Researcher: An isoleucine on a target helix meets two helices of our 92-residue minibinder. The target is a siderophore biosynthesis protein, possibly just one domain of it.

Target sequence: MHISKQFIKPFPEYEDIFYDDLEQHKKHFLPICSINLQCIEPELDEWVHIVSAKEIHDGCVGDFTKPFHTNFTKADTLGFDVINGKYKFEADWNYFEIEQNNSDIIEQAYESNKRDYQIRKEYFQRNQKIYPYSSLGKEITSVEVLEQEFVEKQTNGWGLNYPVVNGILDDVRFMTEEGEELLEDCDNEDEIFDFTNLLYVPKDEYGHPFTYVGFVTGYYFQAYGADRIYLFFNKELRKAVICFEYT

Starting binder: MTYEAFMDLLNDVMDIAQAVQEAYEAEVLASGEMVDKDDEEILAEVLEIAGGSEMYREADQDDDQRDLLLRAVRNFVPRKNRRIAKELKRLQ

Predicted structure:
């Protein structure tokens, strides 16, 4: 599915997507884009947001802070209450290891994520395009470096992608941590996620899946990012859930 | 060690983990069934290969650096095994 640009706002401001506690949300999260739900259902005129977390290395979001997990916030999974179109992190901030045990490595990983994200945001502001490549192990020090790398990669035949091209996957498999229930082999819509490596896909109290909104490639936005960042939304619960996929 | 050196080491260890897991995947796909190999056995193989590195031994003496390395590898192995199982099921 192709999402029209009128329904996507890349790099939204923190104040536009987080309800309160802005310093803690800025500390842990990176605003990726806002998506208007009209792109998947015409009568839903509501903006929801894809948000990433700063990472030490791929796949370390919430893995070692299990006492602070919730039904919607657990390994590789972030739950947000949606209040007046803005997100409030639903779990205890001790879900993030740096809140309990800070180290120089963790702090420098956070700073590396922040710096890379900020340069990519500036690239977008200058060029009106998302920088469509990972860091490739090179130090990113400026927008000019990204502009030079873009030309080089285009010359070498690398494709150009808009990171929020679309969020529909063909297959899904669901499982919950701890209270693990093996998902039955899917045969219809549930097969959409069978080919993903998602640890969890959110469901309501009746076992119905949340609305799937879309994904982006995480490492287009930060130094260490997920292969895919999925957004799920439940209008009745006023809950948005971000799920990270790593391969 | 410096942040940059640590991240180089971590990436090297993850490359080893990937190579070990690719060999396991090839074995599974050739046999048509999950080989009964404990995640801890795979982890031990990765760490044995990585342990030949002087930089790994330096990181192993710092509690924070050691813990971060071990967590990354320990998260990686079960994710890859889950992915391999899904691929095997899809091919059948």
């Amino acid at each position: 599915m192709h999402i029209s640009k009128q329904f996507i706002k890349p790099f939204p401001e923190y104040e536009d997507i987080f309800y309160d506690d802005l310093e803690q949300h800025k500390k842990h999260f990176l605003p990726i884009c806002s998506i208007n739900l009209q792109c998947i259902e015409p009568e839903l005129d509501e903006w929801v947001h894809i948000v990433s977390a700063k990472e030490i290395h791929d796949g370390c979001v919430g893995d070692f802070t299990k006492p602070f997990h919730t039904n919607f916030t657990k390994a590789d999974t972030l739950g947000f209450d949606v209040i007046n179109g803005k997100y409030k992190f639903e779990a205890d901030w001790n879900y993030f290891e740096i809140e309990q045990n800070n180290s120089d490595i963790i702090e420098q990983a956070y700073e590396s994520n922040k710096r890379d994200y900020q340069i990519r945001k500036e690239y977008f502001q200058r060029n009106q395009k998302i920088y469509p490549y990972s860091s490739l192990g090179k130090e990113i020090t400026s927008v000019e470096v990204l502009e030079q790398e873009f030309v080089e990669k285009q010359t070498n035949g690398w494709g150009l992608n808009y990171p929020v091209v679309n969020g529909i996957l063909d297959d899904v498999r669901f499982m919950t941590e701890e209270g693990e229930e093996l998902l039955e082999d899917c045969d219809n819509e549930d097969e959409i996620f069978d080919f993903t490596n998602l640890l969890y896909v959110p469901k309501d109290e009746y076992g119905h899946p949340f609305t799937y909104v879309g994904f982006v490639t995480g490492y287009y936005f930060q130094a260490y990012g997920a292969d895919r960042i999925y957004l799920f939304f439940n209008k009745e619960l006023r809950k948005a859930v971000i799920c990270f996929e790593y391969t | 060690m410096t942040y940059e050196a640590f991240m180089d080491l971590l990436n090297d260890v993850m490359d080893i983990a990937q190579a070990v897991q690719e060999a396991y995947e090839a074995e599974v796909l050739a046999s048509g069934e999950m080989v009964d190999k404990d995640d801890e056995e795979i982890l031990a193989e990765v760490l044995e290969i990585a342990g030949g590195s002087e930089m790994y031994r330096e990181a192993d003496q710092d509690d924070d650096q050691r813990d971060l390395l071990l967590r990354a590898v320990r998260n990686f192995v079960p994710r890859k095994n889950r992915r391999i199982a899904k691929e095997l099921k899809r091919l059948q």

Modeller: That is the target's I105. All structures and binding effects here are computed rather than measured, and may be mistaken.

Researcher: Is Y3N, in binder helix 1, predicted to strengthen or weaken binding?

Modeller: To weaken it greatly. Binder Y3 lies against target I105, Q108, A109 and S112, whereas the mutant cannot be placed reliably. Small, polar asparagine probably cannot cover that helical surface as a ring does.

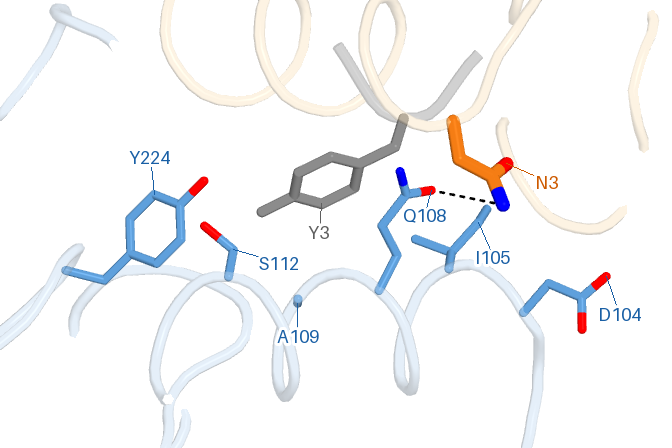
Y3N near target I105, Q108, A109 and S112, with the old side chain gray, the new one orange and target residues blue. Here and below, any dashes link polar atoms that lie close in one sampled model; the description keeps to bonds found in a majority of the models.

Researcher: How would you characterise L10V, in the same helix?

Modeller: Neutral: predicted binding is essentially unaltered. Either side chain touches target H57. Binder R79 loses its contact with target G59 and its salt bridge to D63, at no apparent cost. The starting design remains the running best.

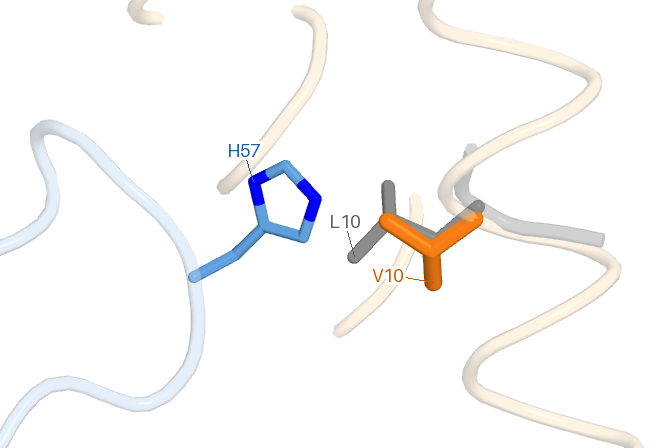
L10V beside target H57.

Researcher: If the running best acquires L91R, in helix 4, which way does binding move?

Modeller: Probably nowhere; the prediction stays flat. Neither residue makes a lasting contact with the target.

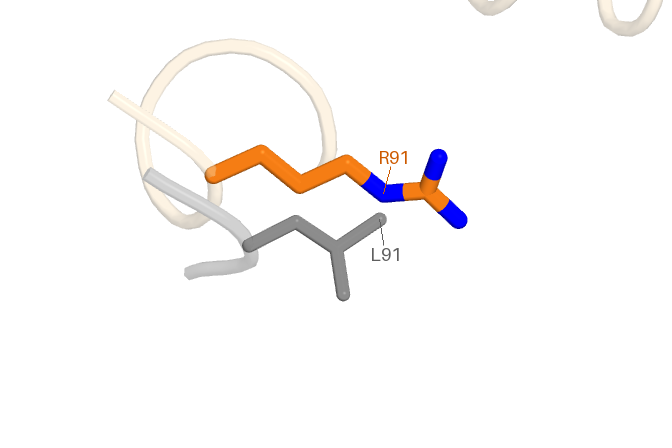
L91R, with no target residue close enough to draw.

Researcher: Does Y3H+F6V+F76L enhance binding?

Modeller: No, predicted binding falls sharply, and no dependable pose emerges. Binder Y3 and F6 both touch target I105, while binder F76, in helix 4, has no steady partner there. Shrinking the two helix 1 side chains may uncover I105, but the mutations' effects cannot be separated.

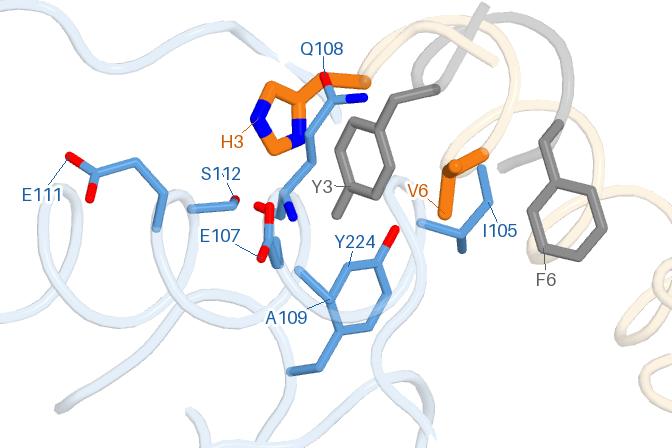
Y3H+F6V laid onto the earlier design's pose, near target I105, Q108 and A109.

Researcher: Would Q65W+R71Y+R90V, all in helix 4, help or hurt?

Modeller: Hurt badly, by prediction, leaving the binder's placement uncertain. Beforehand, binder Q65 has no steady contact, R71 touches target F64 and pairs with E97, and binder R90 rests on target F195. Tyrosine cannot keep that salt bridge, which may be part of the cost.

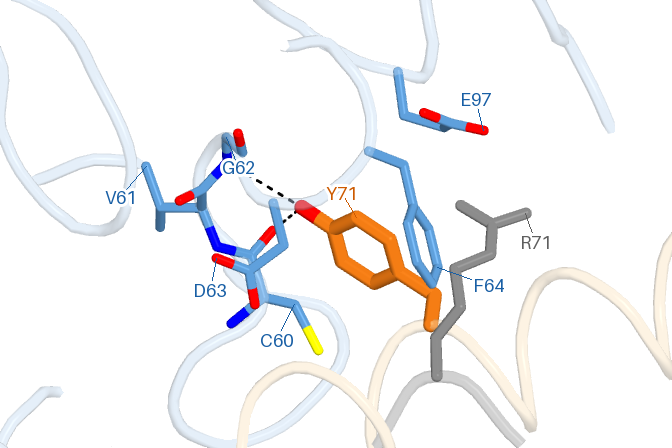
R71Y near target D63, F64 and E97.

Researcher: What does Q65M+R79Y+R90F do to affinity?

Modeller: Predicted affinity decreases steeply, although binder M65 reaches target I105 and binder F90 still touches target F195. Binder Y79 contacts target Y246 and hydrogen-bonds to its backbone, but gives up arginine's salt bridges to target D63 and D76 and its backbone bond to G59. Losing a positive charge beside those acids plausibly contributes.

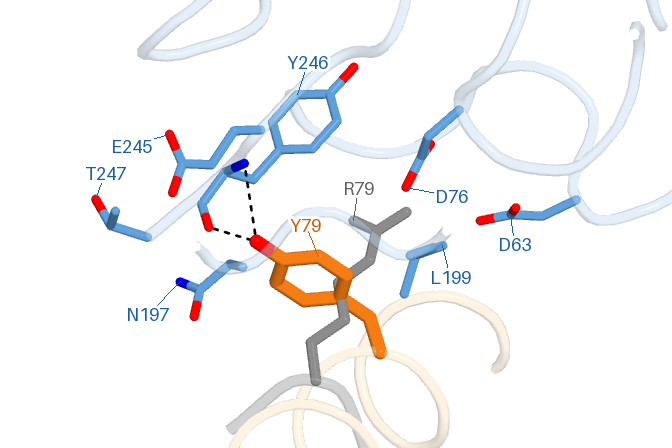
R79Y near target D63, D76 and Y246.

Researcher: Still from the starting design, is D64E+Q65K+L68I predicted to strengthen or weaken binding?

Modeller: To strengthen it, making this the running best. In helix 4, binder D64 only grazes target S103, whereas the longer E64 hydrogen-bonds to it. Binder E64 and K65 both gain contact with target I105, and binder I68 keeps leucine's contacts with target I56 and I105.

Elsewhere, binder M7 gains target I56, binder Y3 loses target I105 and S112, and binder N11 loses its hydrogen bond to target H57. The carbon stretches of glutamate and lysine may help enclose I105, though no single mutation can take the credit.

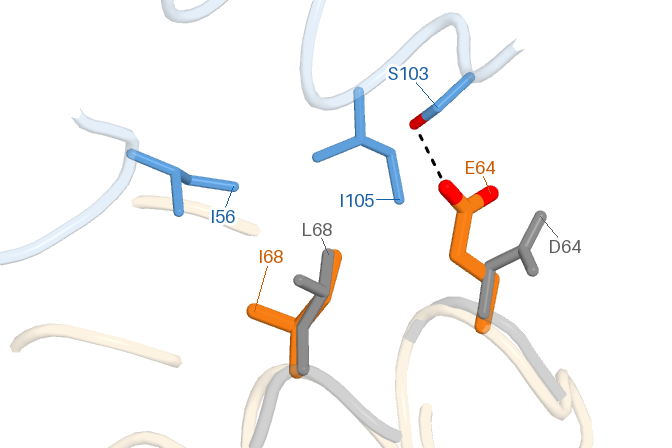
D64E+L68I near target I56, S103 and I105.

Researcher: How would you characterise K65F+R71D+N75E, along that helix?

Modeller: Very unfavourable: modelled binding suffers, with no trustworthy pose. In the running best, binder K65 touches target I105, binder R71 pairs with target E97, and binder N75 hydrogen-bonds to target D63 and the G59 backbone. Two new acids could be repelled by this acidic patch.

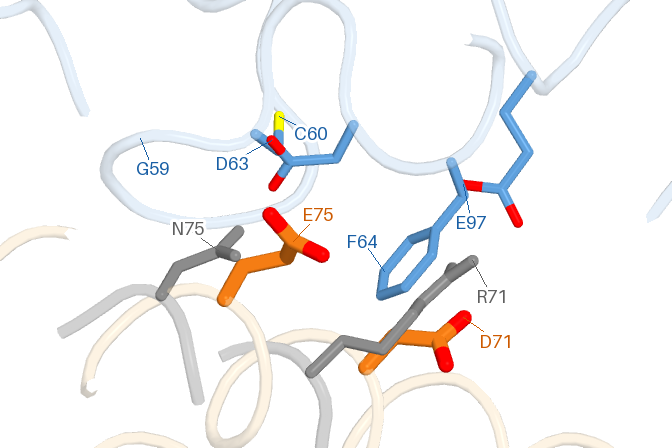
R71D+N75E near target G59, D63, F64 and E97.

Researcher: Suppose the running best acquires Y3F. Where does binding go?

Modeller: Upward, the prediction says, and this mutant becomes the running best. Phenylalanine gives up tyrosine's hydrogen bond to the target's A109 backbone, keeps Q108 and A109, and regains I105. Binder N75 and R83 also settle against target G59 and N197, respectively. Taken with Y3N, this suggests the ring matters and the hydroxyl is dispensable.

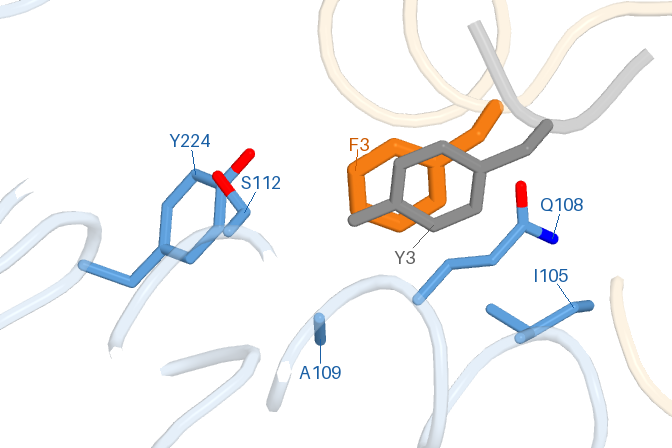
Y3F near target I105, Q108 and A109.

Researcher: Does R90I enhance binding?

Modeller: No, it greatly reduces predicted binding, and the mutant has no reliable placement. Binder R90, near the end of helix 4, lies against target F195. Short, branched isoleucine may lack the reach or the charge that suits this aromatic ring.

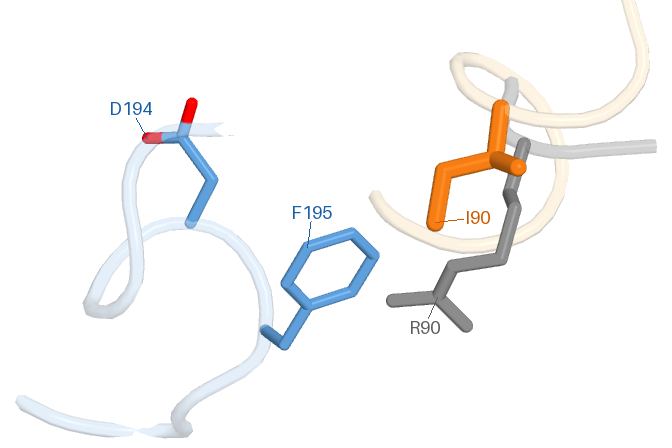
R90I laid onto the earlier design's pose, near target D194 and F195.

Researcher: Would I68L+R71E+R83W help or hurt?

Modeller: It is expected to hurt severely, with no convincing pose. Position 68 reverts to leucine, which earlier touches the same target residues. R71E reverses the charge facing target E97, and R83W puts a bulky ring where arginine meets target N197. Repulsion is plausible, but R71 never changes alone.

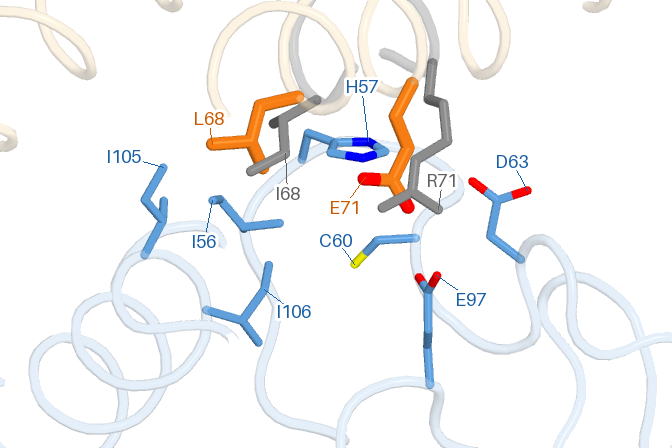
I68L+R71E near target I56, E97 and I105.

Researcher: How do you evaluate L29F+S31A+N75D for affinity?

Modeller: There is no discernible predicted effect. Binder positions 29 and 31, in helix 1, make no steady target contact before or after. Binder D75 still touches target G59, but loses both of asparagine's hydrogen bonds and sits against the like-charged target D63. The contacts do not explain why this is tolerated.

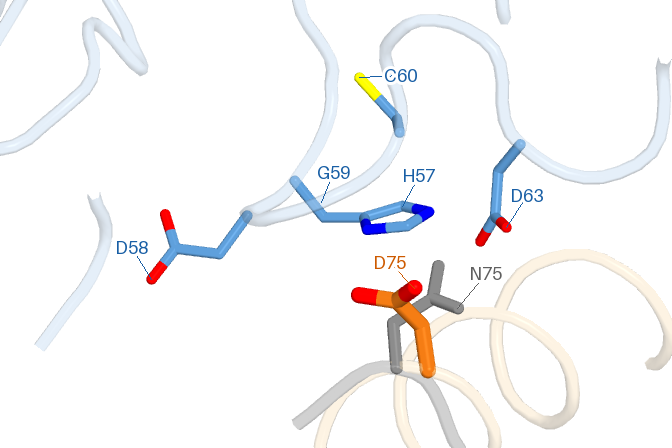
N75D near target G59 and D63.

Researcher: Is Q21M predicted to strengthen or weaken binding?

Modeller: Neither; it stays about the same. This helix 1 position has no persistent target contact with either side chain.

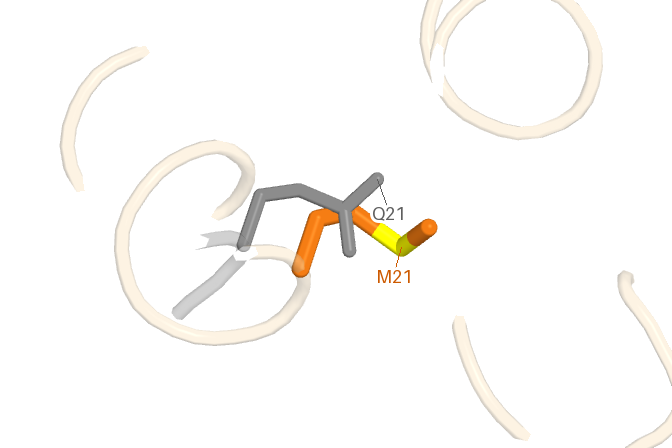
Q21M, with no target residue near enough to show.

Researcher: How would you characterise Q18A, also in helix 1?

Modeller: Neutral: computed binding hardly changes. Glutamine only brushes target T247, so alanine probably removes little. Binder F3 also loses contact with target I105, without evident penalty.

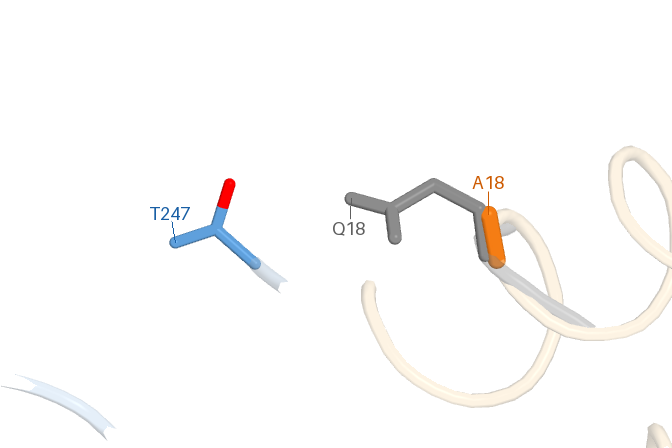
Q18A beside target T247.

Researcher: If the running best acquires Q61R, in helix 3, which way does binding move?

Modeller: Most likely nowhere, according to the prediction. Neither side chain steadily engages the target, so the added charge seems to find no partner.

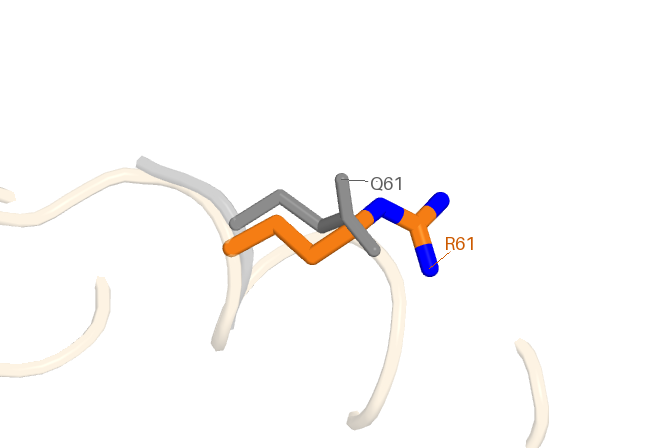
Q61R, with no target residue within drawing range.

Researcher: Which design comes out best overall?

Modeller: The one carrying only Y3F+D64E+Q65K+L68I. It is predicted to bind far better than the start, with a confidently modelled interface.

Final binder: MTFEAFMDLLNDVMDIAQAVQEAYEAEVLASGEMVDKDDEEILAEVLEIAGGSEMYREADQDDEKRDILLRAVRNFVPRKNRRIAKELKRLQ

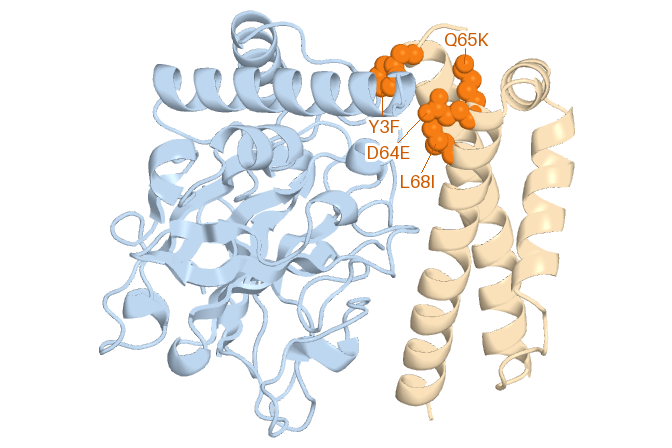
The final complex, with the target pale blue, the binder pale orange and side chains that differ from the start as orange spheres.

Researcher: What does this target want from a binder?

Modeller: The predictions favour nonpolar cover around target I105 and I56, supplied by binder F3, F6, M7 and I68. They also favour the long side chains of binder E64 and K65 there, with E64 bonding to target S103, though these two and I68 are supported only as a set.

Further along helix 4, they favour keeping arginines at 71 and 79, facing target E97 and D76, and at 90, against target F195. Binder R83 and K86 add contacts with target N197 and the T196 backbone, while binder N75's hydrogen bonds appear dispensable.

They argue against a small polar residue at binder position 3, isoleucine at 90 and, on evidence from combined mutations only, removing the positive charge at 71 or 79.